The target was the bacterial ribosomal protein bS18-alanine N-acetyltransferase: MEAGDIDEVLEIERESFPKPWTRPMFEGELKNPVAFSYTLTLRPREGVVEIGGYCVLWVVHGEGHILNIAVNPKYRGKGVATRLLSLMLALMKRNMVYEVFLEVRVSNEVARGLYRKFGFRESFVRKNYYGDEDAIVMVLDL

The starting binder was a nanobody: EVQLVESGGGVVQPGGSLRLSCVASRISLRLFAIAWYRQTPGNQRDWLATIFIRGSTAYADSVKGRFTVSRDNAKNTVYLQMNSLRPEDTALYYCRDIYGEYWGQGTLVTVSS

Folding the sequences together gives this model.
Amino acid sequence: MEAGDIDEVLEIERESFPKPWTRPMFEGELKNPVAFSYTLTLRPREGVVEIGGYCVLWVVHGEGHILNIAVNPKYRGKGVATRLLSLMLALMKRNMVYEVFLEVRVSNEVARGLYRKFGFRESFVRKNYYGDEDAIVMVLDL
Amino acid sequence: EVQLVESGGGVVQPGGSLRLSCVASRISLRLFAIAWYRQTPGNQRDWLATIFIRGSTAYADSVKGRFTVSRDNAKNTVYLQMNSLRPEDTALYYCRDIYGEYWGQGTLVTVSS
Repeated sequence: MEAGDIDEVLEIERESFPKPWTRPMFEGELKNPVAFSYTLTLRPREGVVEIGGYCVLWVVHGEGHILNIAVNPKYRGKGVATRLLSLMLALMKRNMVYEVFLEVRVSNEVARGLYRKFGFRESFVRKNYYGDEDAIVMVLDL
Repeated sequence: EVQLVESGGGVVQPGGSLRLSCVASRISLRLFAIAWYRQTPGNQRDWLATIFIRGSTAYADSVKGRFTVSRDNAKNTVYLQMNSLRPEDTALYYCRDIYGEYWGQGTLVTVSS
């Protein structure tokens, strides 16, 4: 992810989350030394390049944290989330990560199902974390 | 929504020490990864340190060896111990859950003679 991607990333972010990240939050992660920010770009036709999805993750001392992952609504159901997650986990494994964390809304059954297919397990619940809903912390041992 | 409150800021001489506190209402901080940031006027917030759920810690190079992040589960508090303070450490300091979007009002640290 580059600074020039953030306008397009913010459009996807606002369509994907009830409480979207702000521009300063994405910009902050680009300069954060423990953060990795990626875009998956697609070429639907010649001369056209679009962001299919993006992610932000932290890698510190054998721990990985998936802070944000989103798929462009135009490309839902086309394996973009699976590709992003595979790339993130491969990066984490190369960086000697042995435990990966993420948080997900209890109601997000699609995301929870995807994470379970990758071997994430539900570890604990944070009651009222979002104010309107509980969060589930999911953990993967690598 | 999770809200965190920073405190413990003040005025201190160069070479001095301060201990900042990060507290939360209605949640247990033992289940959170909490990061400290600071901000000077006209600049974005800079990441300083994180304490993770399992208790491991990470630091930015600018503060490594001088600052220590810790958690006291009995008091439901995350601390930032700041030693060997310099004038360039003068800033507004924030704590944040690394997964969250919330920013508190911060606590002001002024390092001056």

The site centred on a patch of the target's strands bearing Trp58, Val60, Glu63, His65, Leu67, Phe101 and Glu103, which faced the nanobody's CDR2 and CDR3. At one edge, the target's Phe124, Arg126 and Tyr129 met CDR1, while its Lys19 and the stretch from Glu27 to Val34 met framework residues. Numbering is sequential along each chain and follows no antibody scheme. Every structure here was predicted and every outcome inferred from those predictions, with nothing measured.

The first mutant had tryptophan in place of Phe32 in CDR1 and glutamate in place of Phe52 in CDR2, and it ranked far below the starting design. It could not be placed reliably on the target. The binder's Phe32 had rested against the target's Arg126 and Tyr129, and its Phe52 against Trp58, Val60, Glu63 and His65. An acid beside the target's Glu63 may have been unfavourable, but either substitution could have been responsible.

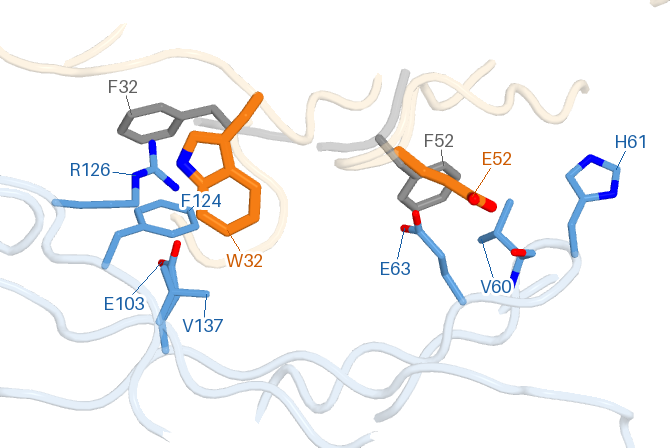
Tryptophan at binder position 32 and glutamate at 52 near the target's Val60, Glu63 and Arg126, with old side chains gray, new ones orange and target residues blue. Dashes in these pictures mark polar contacts in a single prediction; the discussion ignores those that don't recur across predictions.

With phenylalanine in place of Tyr99 in CDR3, the nanobody was far less likely to bind, by the model, and again had no dependable orientation. The tyrosine had lain against the target's His65, Leu67, Leu102 and Glu103, hydrogen bonding to His65 and the backbone of Phe101. Phenylalanine lacks only the hydroxyl, which suggested that this group anchored the loop.

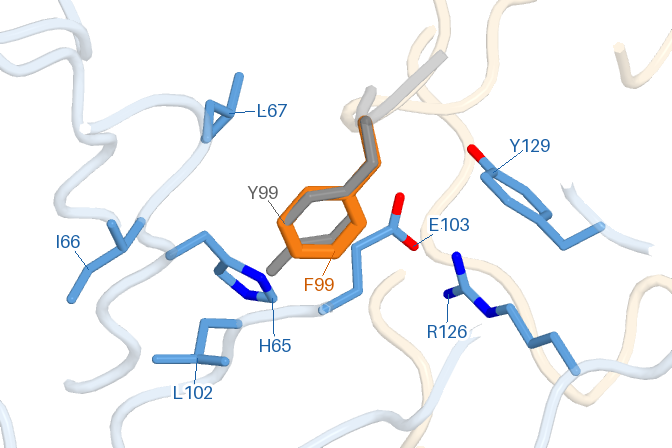
Phenylalanine in place of the binder's Tyr99, with the target's His65, Leu67, Leu102 and Glu103.

Lysine in place of Glu101, also in CDR3, raised computed binding. The glutamate had only grazed the target's Lys19, Trp21 and Met25. The lysine lay against them and hydrogen bonded to the backbone of Lys19, a plausible fit for a long aliphatic stem ending in a donor. The binder's Glu1 gave up its salt bridge to that same Lys19 and made a backbone hydrogen bond with the target's Tyr129. This mutant became the working design.

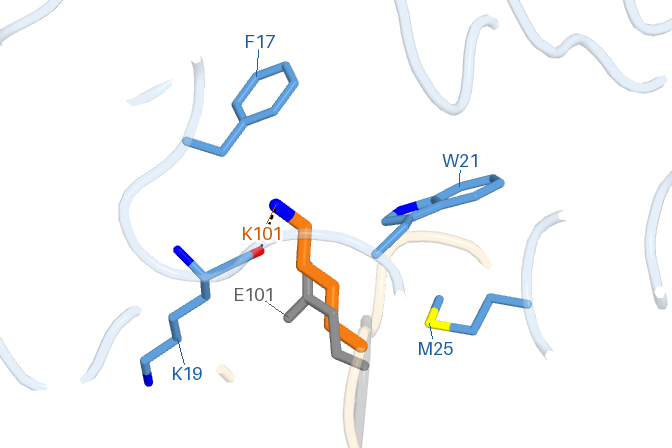
Lysine in place of the binder's Glu101, with the target's Lys19, Trp21 and Met25.

Arginine in place of Ile27 in CDR1 improved the modelled interface and was carried forward. The isoleucine had made no consistent contact, whereas the arginine reached the backbone of the target's Lys127 with a hydrogen bond. Elsewhere the binder's Ala35 met the target's Trp58 and its Ile53 gained a backbone hydrogen bond to Glu63, while binder residues 56 to 58 lost their contacts with Val60 and His61. The gain may therefore have come partly from a shift in seating.

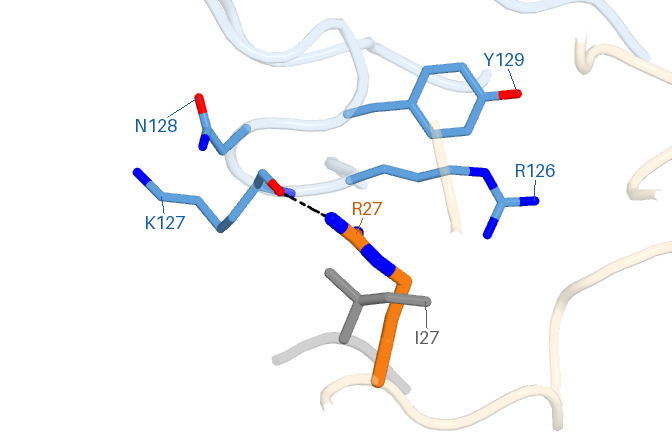
Arginine in place of the binder's Ile27, with the target's Arg126, Lys127, Asn128 and Tyr129.

Tyrosine in place of Phe32, together with glycine in place of Ser56 in CDR2, ranked higher, and both substitutions entered the working design. The tyrosine stayed against the target's Arg126 but no longer touched Tyr129. The serine had only brushed the target's Val60 and His61, and the glycine made no regular contact. These contacts did not explain the gain, and neither substitution could be credited alone.

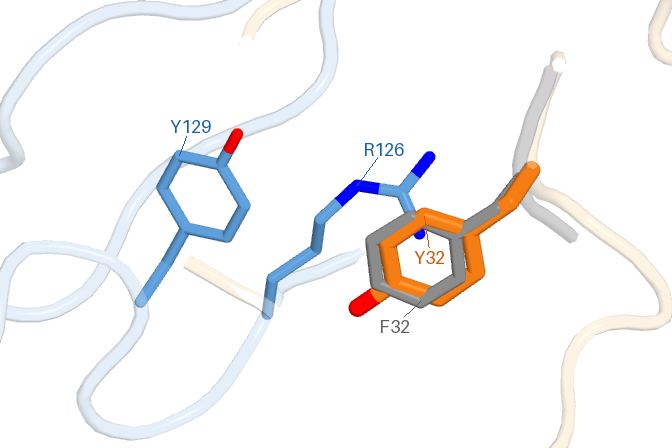
Tyrosine in place of the binder's Phe32, with the target's Arg126 and Tyr129.

Phenylalanine in place of Ile53 in CDR2 lowered computed binding. The ring kept the isoleucine's contacts with the target's His65 and Phe101 and extended to Phe124 and Val137. However, the backbone hydrogen bonds from binder positions 53 and 54 to the target's Glu63 disappeared, as did the contact between the binder's Ala35 and the target's Trp58. The larger side chain seemed to gain surface at the cost of displacing its neighbours.

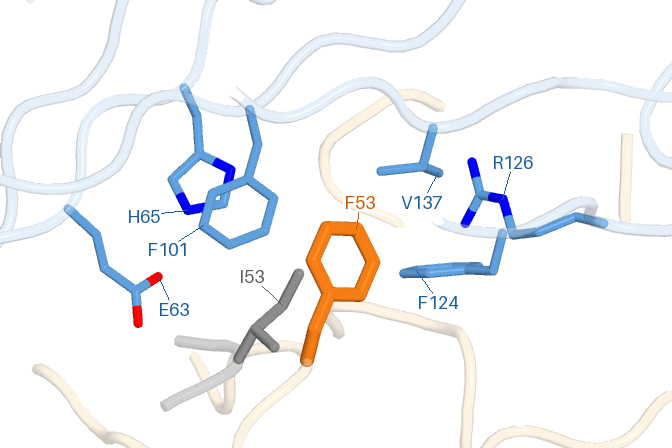
Phenylalanine in place of the binder's Ile53, with the target's Glu63, His65, Phe101, Phe124 and Val137.

Aspartate in place of Gly100 in CDR3 left computed binding about level, and the glycine stayed. It had lightly touched the target's Met25 and Tyr129, while the aspartate made a backbone hydrogen bond to Tyr129. The binder's Val2 also replaced Glu1 against that tyrosine, and its Gln44 drew away from the target's Pro24, so gains and losses may have cancelled.

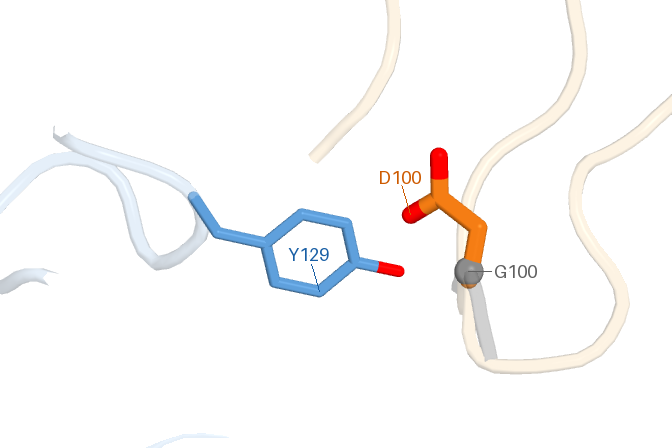
Aspartate in place of the binder's Gly100, with the target's Tyr129.

A mutant with histidine in place of Tyr59 in CDR2 ranked alongside the working design and was not adopted. Neither side chain engaged the target consistently, which probably explained the indifference.

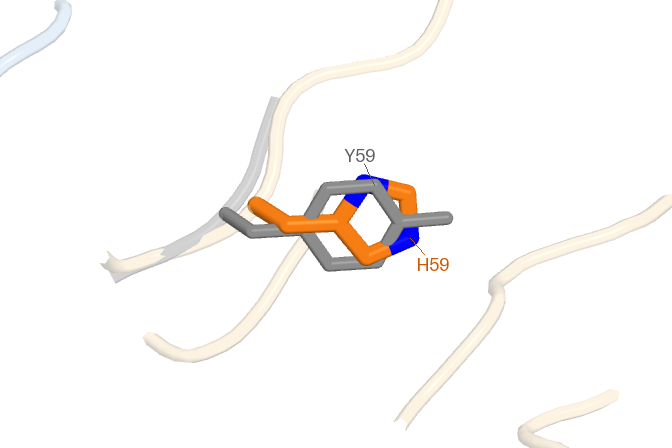
Histidine in place of the binder's Tyr59, with no target residue near enough to draw.

When asparagine stood in place of Lys101, the modelled interface deteriorated sharply. The asparagine still touched the target's Met25, but lost both Trp21 and Lys19, including the hydrogen bond to the latter's backbone. Taken with the original glutamate, this suggested that merely removing a negative charge was not enough, and that the position needed lysine's reach, its positive tip, or both.

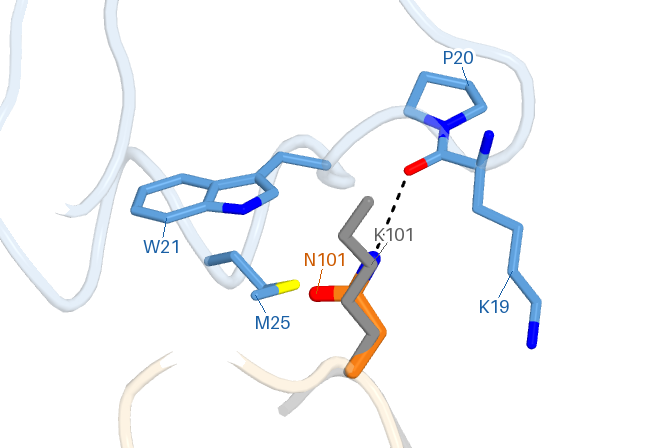
Asparagine in place of the binder's Lys101, with the target's Lys19, Pro20, Trp21 and Met25.

Tyrosine in place of Ile53 made the nanobody much less likely to bind, by the model. The ring contacted the target's His65, Phe101, Phe124 and Arg126 and added a hydrogen bond to Arg126, which also formed a salt bridge with the binder's Asp97. Yet, as with phenylalanine, position 53 lost its backbone hydrogen bond to the target's Glu63, and the binder's Ala35 left the target's Trp58. An aromatic ring here apparently disturbed the fit more than its new contacts could repay.

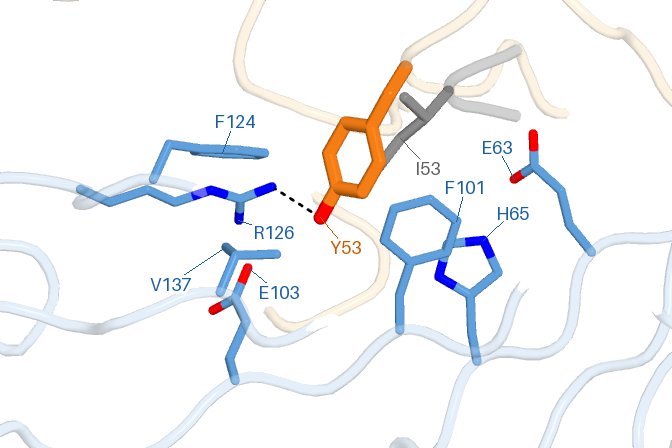
Tyrosine in place of the binder's Ile53, with the target's Glu63, His65, Phe101, Phe124 and Arg126.

Phenylalanine in place of Tyr99, now made in the working design, sent computed binding steeply down. This time the complex could be interpreted. The ring still met the target's Leu67 and Glu103, and the residue made a backbone hydrogen bond to Tyr129. It lost the hydrogen bonds to the target's His65 and Phe101 backbone, along with its packing against His65 and Leu102. The hydroxyl thus appeared to hold the ring in position as well as supplying polar contacts.

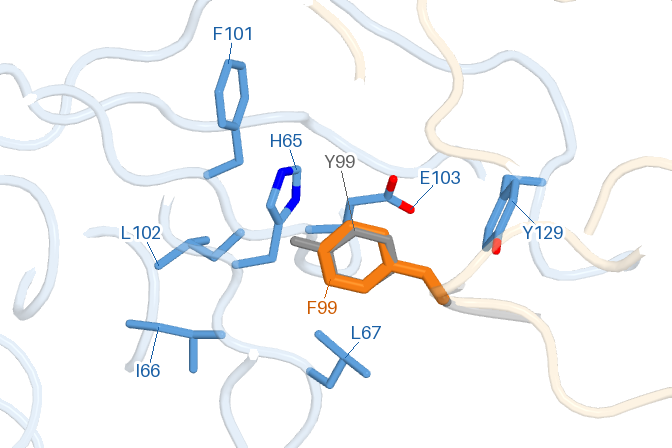
Phenylalanine in place of the binder's Tyr99, with the target's His65, Leu67, Phe101, Glu103 and Tyr129.

Valine in place of Ala35 in CDR1, combined with tryptophan in place of Phe52, ranked much lower. Both kept their predecessors' partners on the target, Trp58 for the valine and Trp58, Val60, Glu63 and His65 for the tryptophan. The binder's Ile53 lost the target's His65, while its Thr57 and Ala58 regained His61 and Val60. Enlarging two residues against the same tryptophan may have crowded it, though their effects could not be separated.

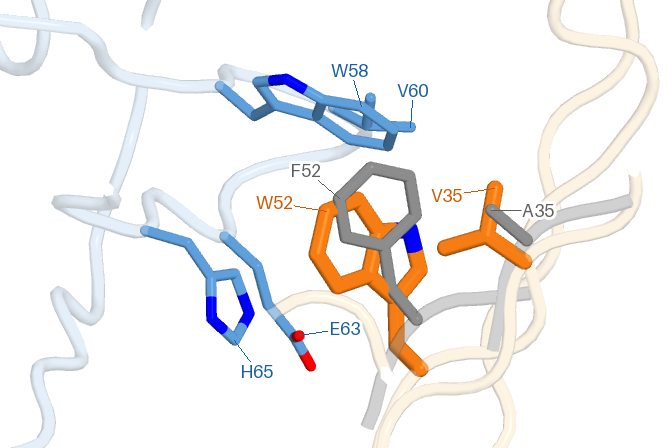
Valine in place of the binder's Ala35 and tryptophan in place of its Phe52, with the target's Trp58, Val60, Glu63 and His65.

With asparagine in place of Phe52 and histidine in place of Arg54, both in CDR2, the modelled interface was essentially as good as before, and the working design stood. The asparagine gave up the target's Trp58 and His65, but stayed against Val60 and Glu63 and hydrogen bonded to the Val60 backbone. The histidine kept the backbone hydrogen bond to Glu63 and replaced the arginine's salt bridge to the target's Glu99 with a hydrogen bond. In this pairing at least, neither the phenyl ring nor the salt bridge was indispensable.

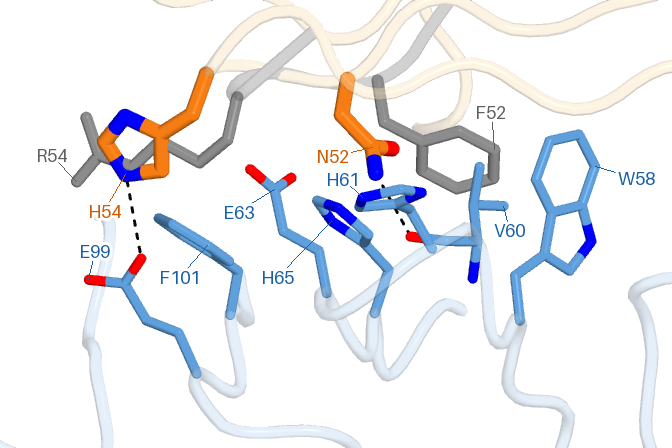
Asparagine in place of the binder's Phe52 and histidine in place of its Arg54, with the target's Trp58, Val60, Glu63 and Glu99.

Tryptophan in place of Arg54 and glutamate in place of Tyr99 produced a large fall in computed binding, leaving no trustworthy model of the complex. The pair removed the arginine that had paired with the target's Glu99 and the tyrosine that had bonded to its His65 and Phe101. It probably also brought an acid near the target's Glu103. Losing the tyrosine could have sufficed, so little could be concluded about the tryptophan.

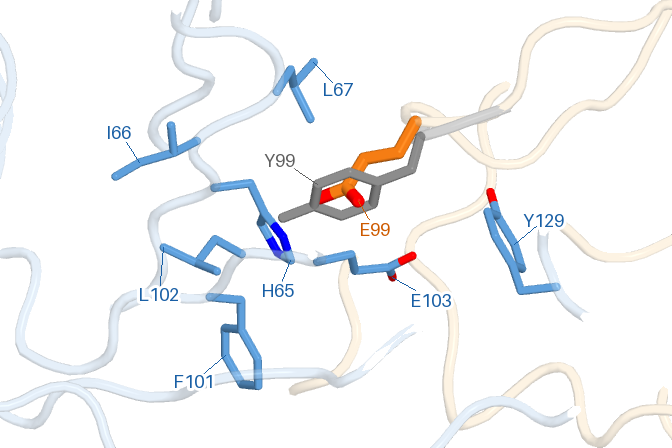
Glutamate in place of the binder's Tyr99, overlaid on the working design's pose, with the target's His65, Leu67, Phe101 and Glu103.

The modelled interface deteriorated with valine in place of Tyr32. The tyrosine had rested against the target's Arg126, which the valine scarcely reached. An aromatic face offers arginine a broad surface and possible cation–π attraction, and a short, branched side chain presumably could not stand in for it.

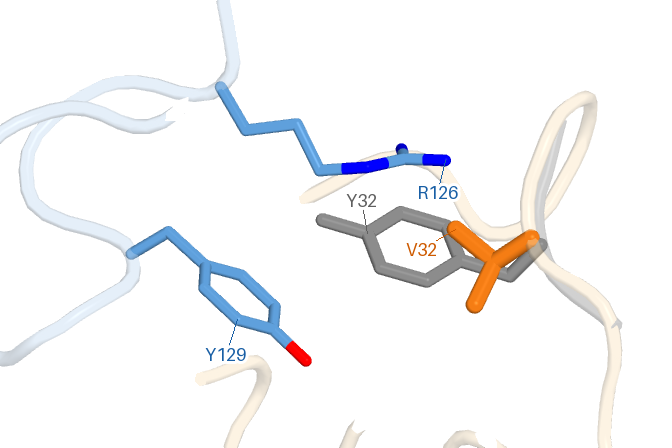
Valine in place of the binder's Tyr32, with the target's Arg126 and Tyr129.

Glutamate in place of Arg27 made no appreciable difference to the ranking, and the arginine was retained. The hydrogen bond to the target's Lys127 backbone vanished, as did the salt bridge between the binder's Asp46 and the target's Lys31. The earlier gain over isoleucine therefore seemed not to depend on that hydrogen bond or on positive charge. A polar residue may simply have suited this peripheral position better.

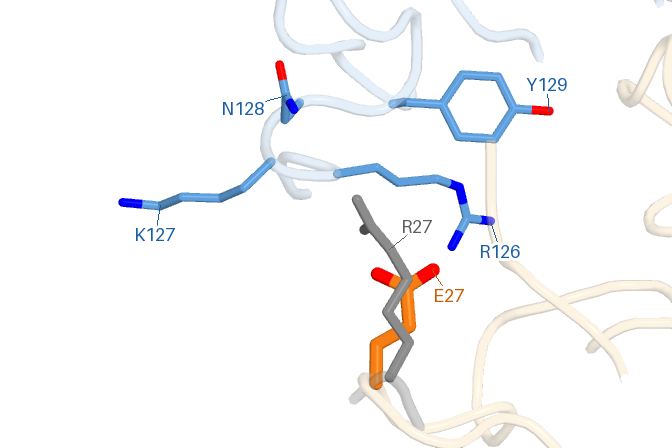
Glutamate in place of the binder's Arg27, with the target's Arg126, Lys127, Asn128 and Tyr129.

With phenylalanine in place of Tyr59, the nanobody was about as likely to bind, by the model, and the tyrosine remained. Like histidine, phenylalanine found no lasting partner on the target, consistent with a position outside the interface.

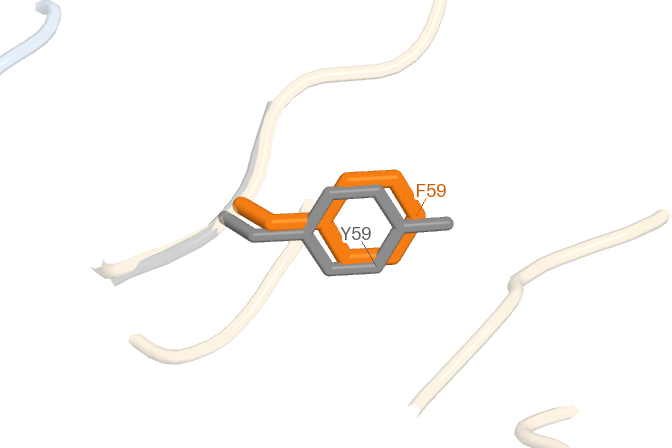
Phenylalanine in place of the binder's Tyr59, with no target residue close enough to show.

Glycine in place of Tyr99 ranked lower. All the tyrosine's contacts gave way to a backbone hydrogen bond with the target's Tyr129, and the binder's Ile98 and Ile53 lost the target's Leu67 and His65, respectively. This again implied that the tyrosine organised its surroundings. The contacts did not reveal why removing the whole side chain cost less than removing only the hydroxyl.

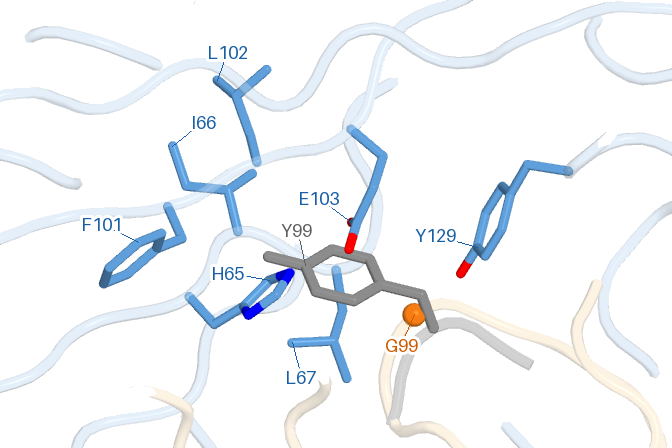
Glycine in place of the binder's Tyr99, with the target's His65, Leu67, Phe101, Glu103 and Tyr129.

The best design overall thus carried Arg27, Tyr32, Gly56 and Lys101. It ranked far above the starting nanobody, and its interface was predicted with confidence.

Its sequence was: EVQLVESGGGVVQPGGSLRLSCVASRRSLRLYAIAWYRQTPGNQRDWLATIFIRGGTAYADSVKGRFTVSRDNAKNTVYLQMNSLRPEDTALYYCRDIYGKYWGQGTLVTVSS

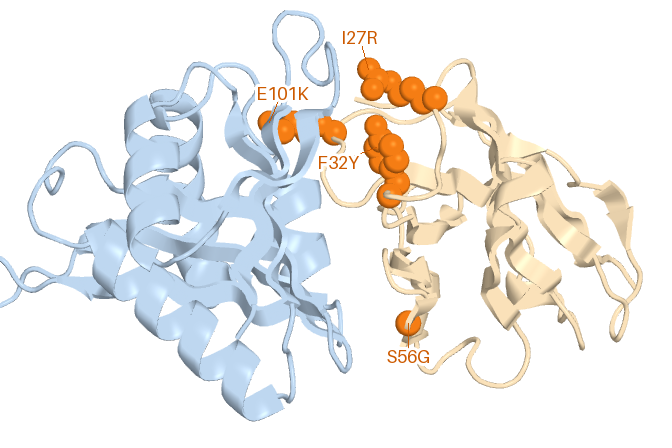
The whole final complex, with the target pale blue, the binder pale orange and the side chains that differ from the start as orange spheres.

The predictions favoured, above all, a tyrosine at binder position 99, its ring against the target's Leu67 and its hydrogen bonds directed to His65 and the Phe101 backbone. They also favoured a lysine at binder position 101 to reach the target's Lys19, Trp21 and Met25, an aromatic residue at 32 against Arg126, and a compact hydrophobic residue such as isoleucine at 53, which preserved the backbone bond to Glu63. The binder's Trp47, Thr50 and Ile98 covered the target's Trp58, but were never varied.

There was more latitude at binder position 27, where either charge served, and at 59 and 100, while 52 and 54 accepted a smaller polar pair. The changes to avoid, by the model, were replacing the binder's Tyr99, shortening its Lys101 or Tyr32, putting an aromatic ring at 53, and enlarging 35 and 52 together. Extra contacts did not raise predicted binding when they came at the expense of those already seating the loops.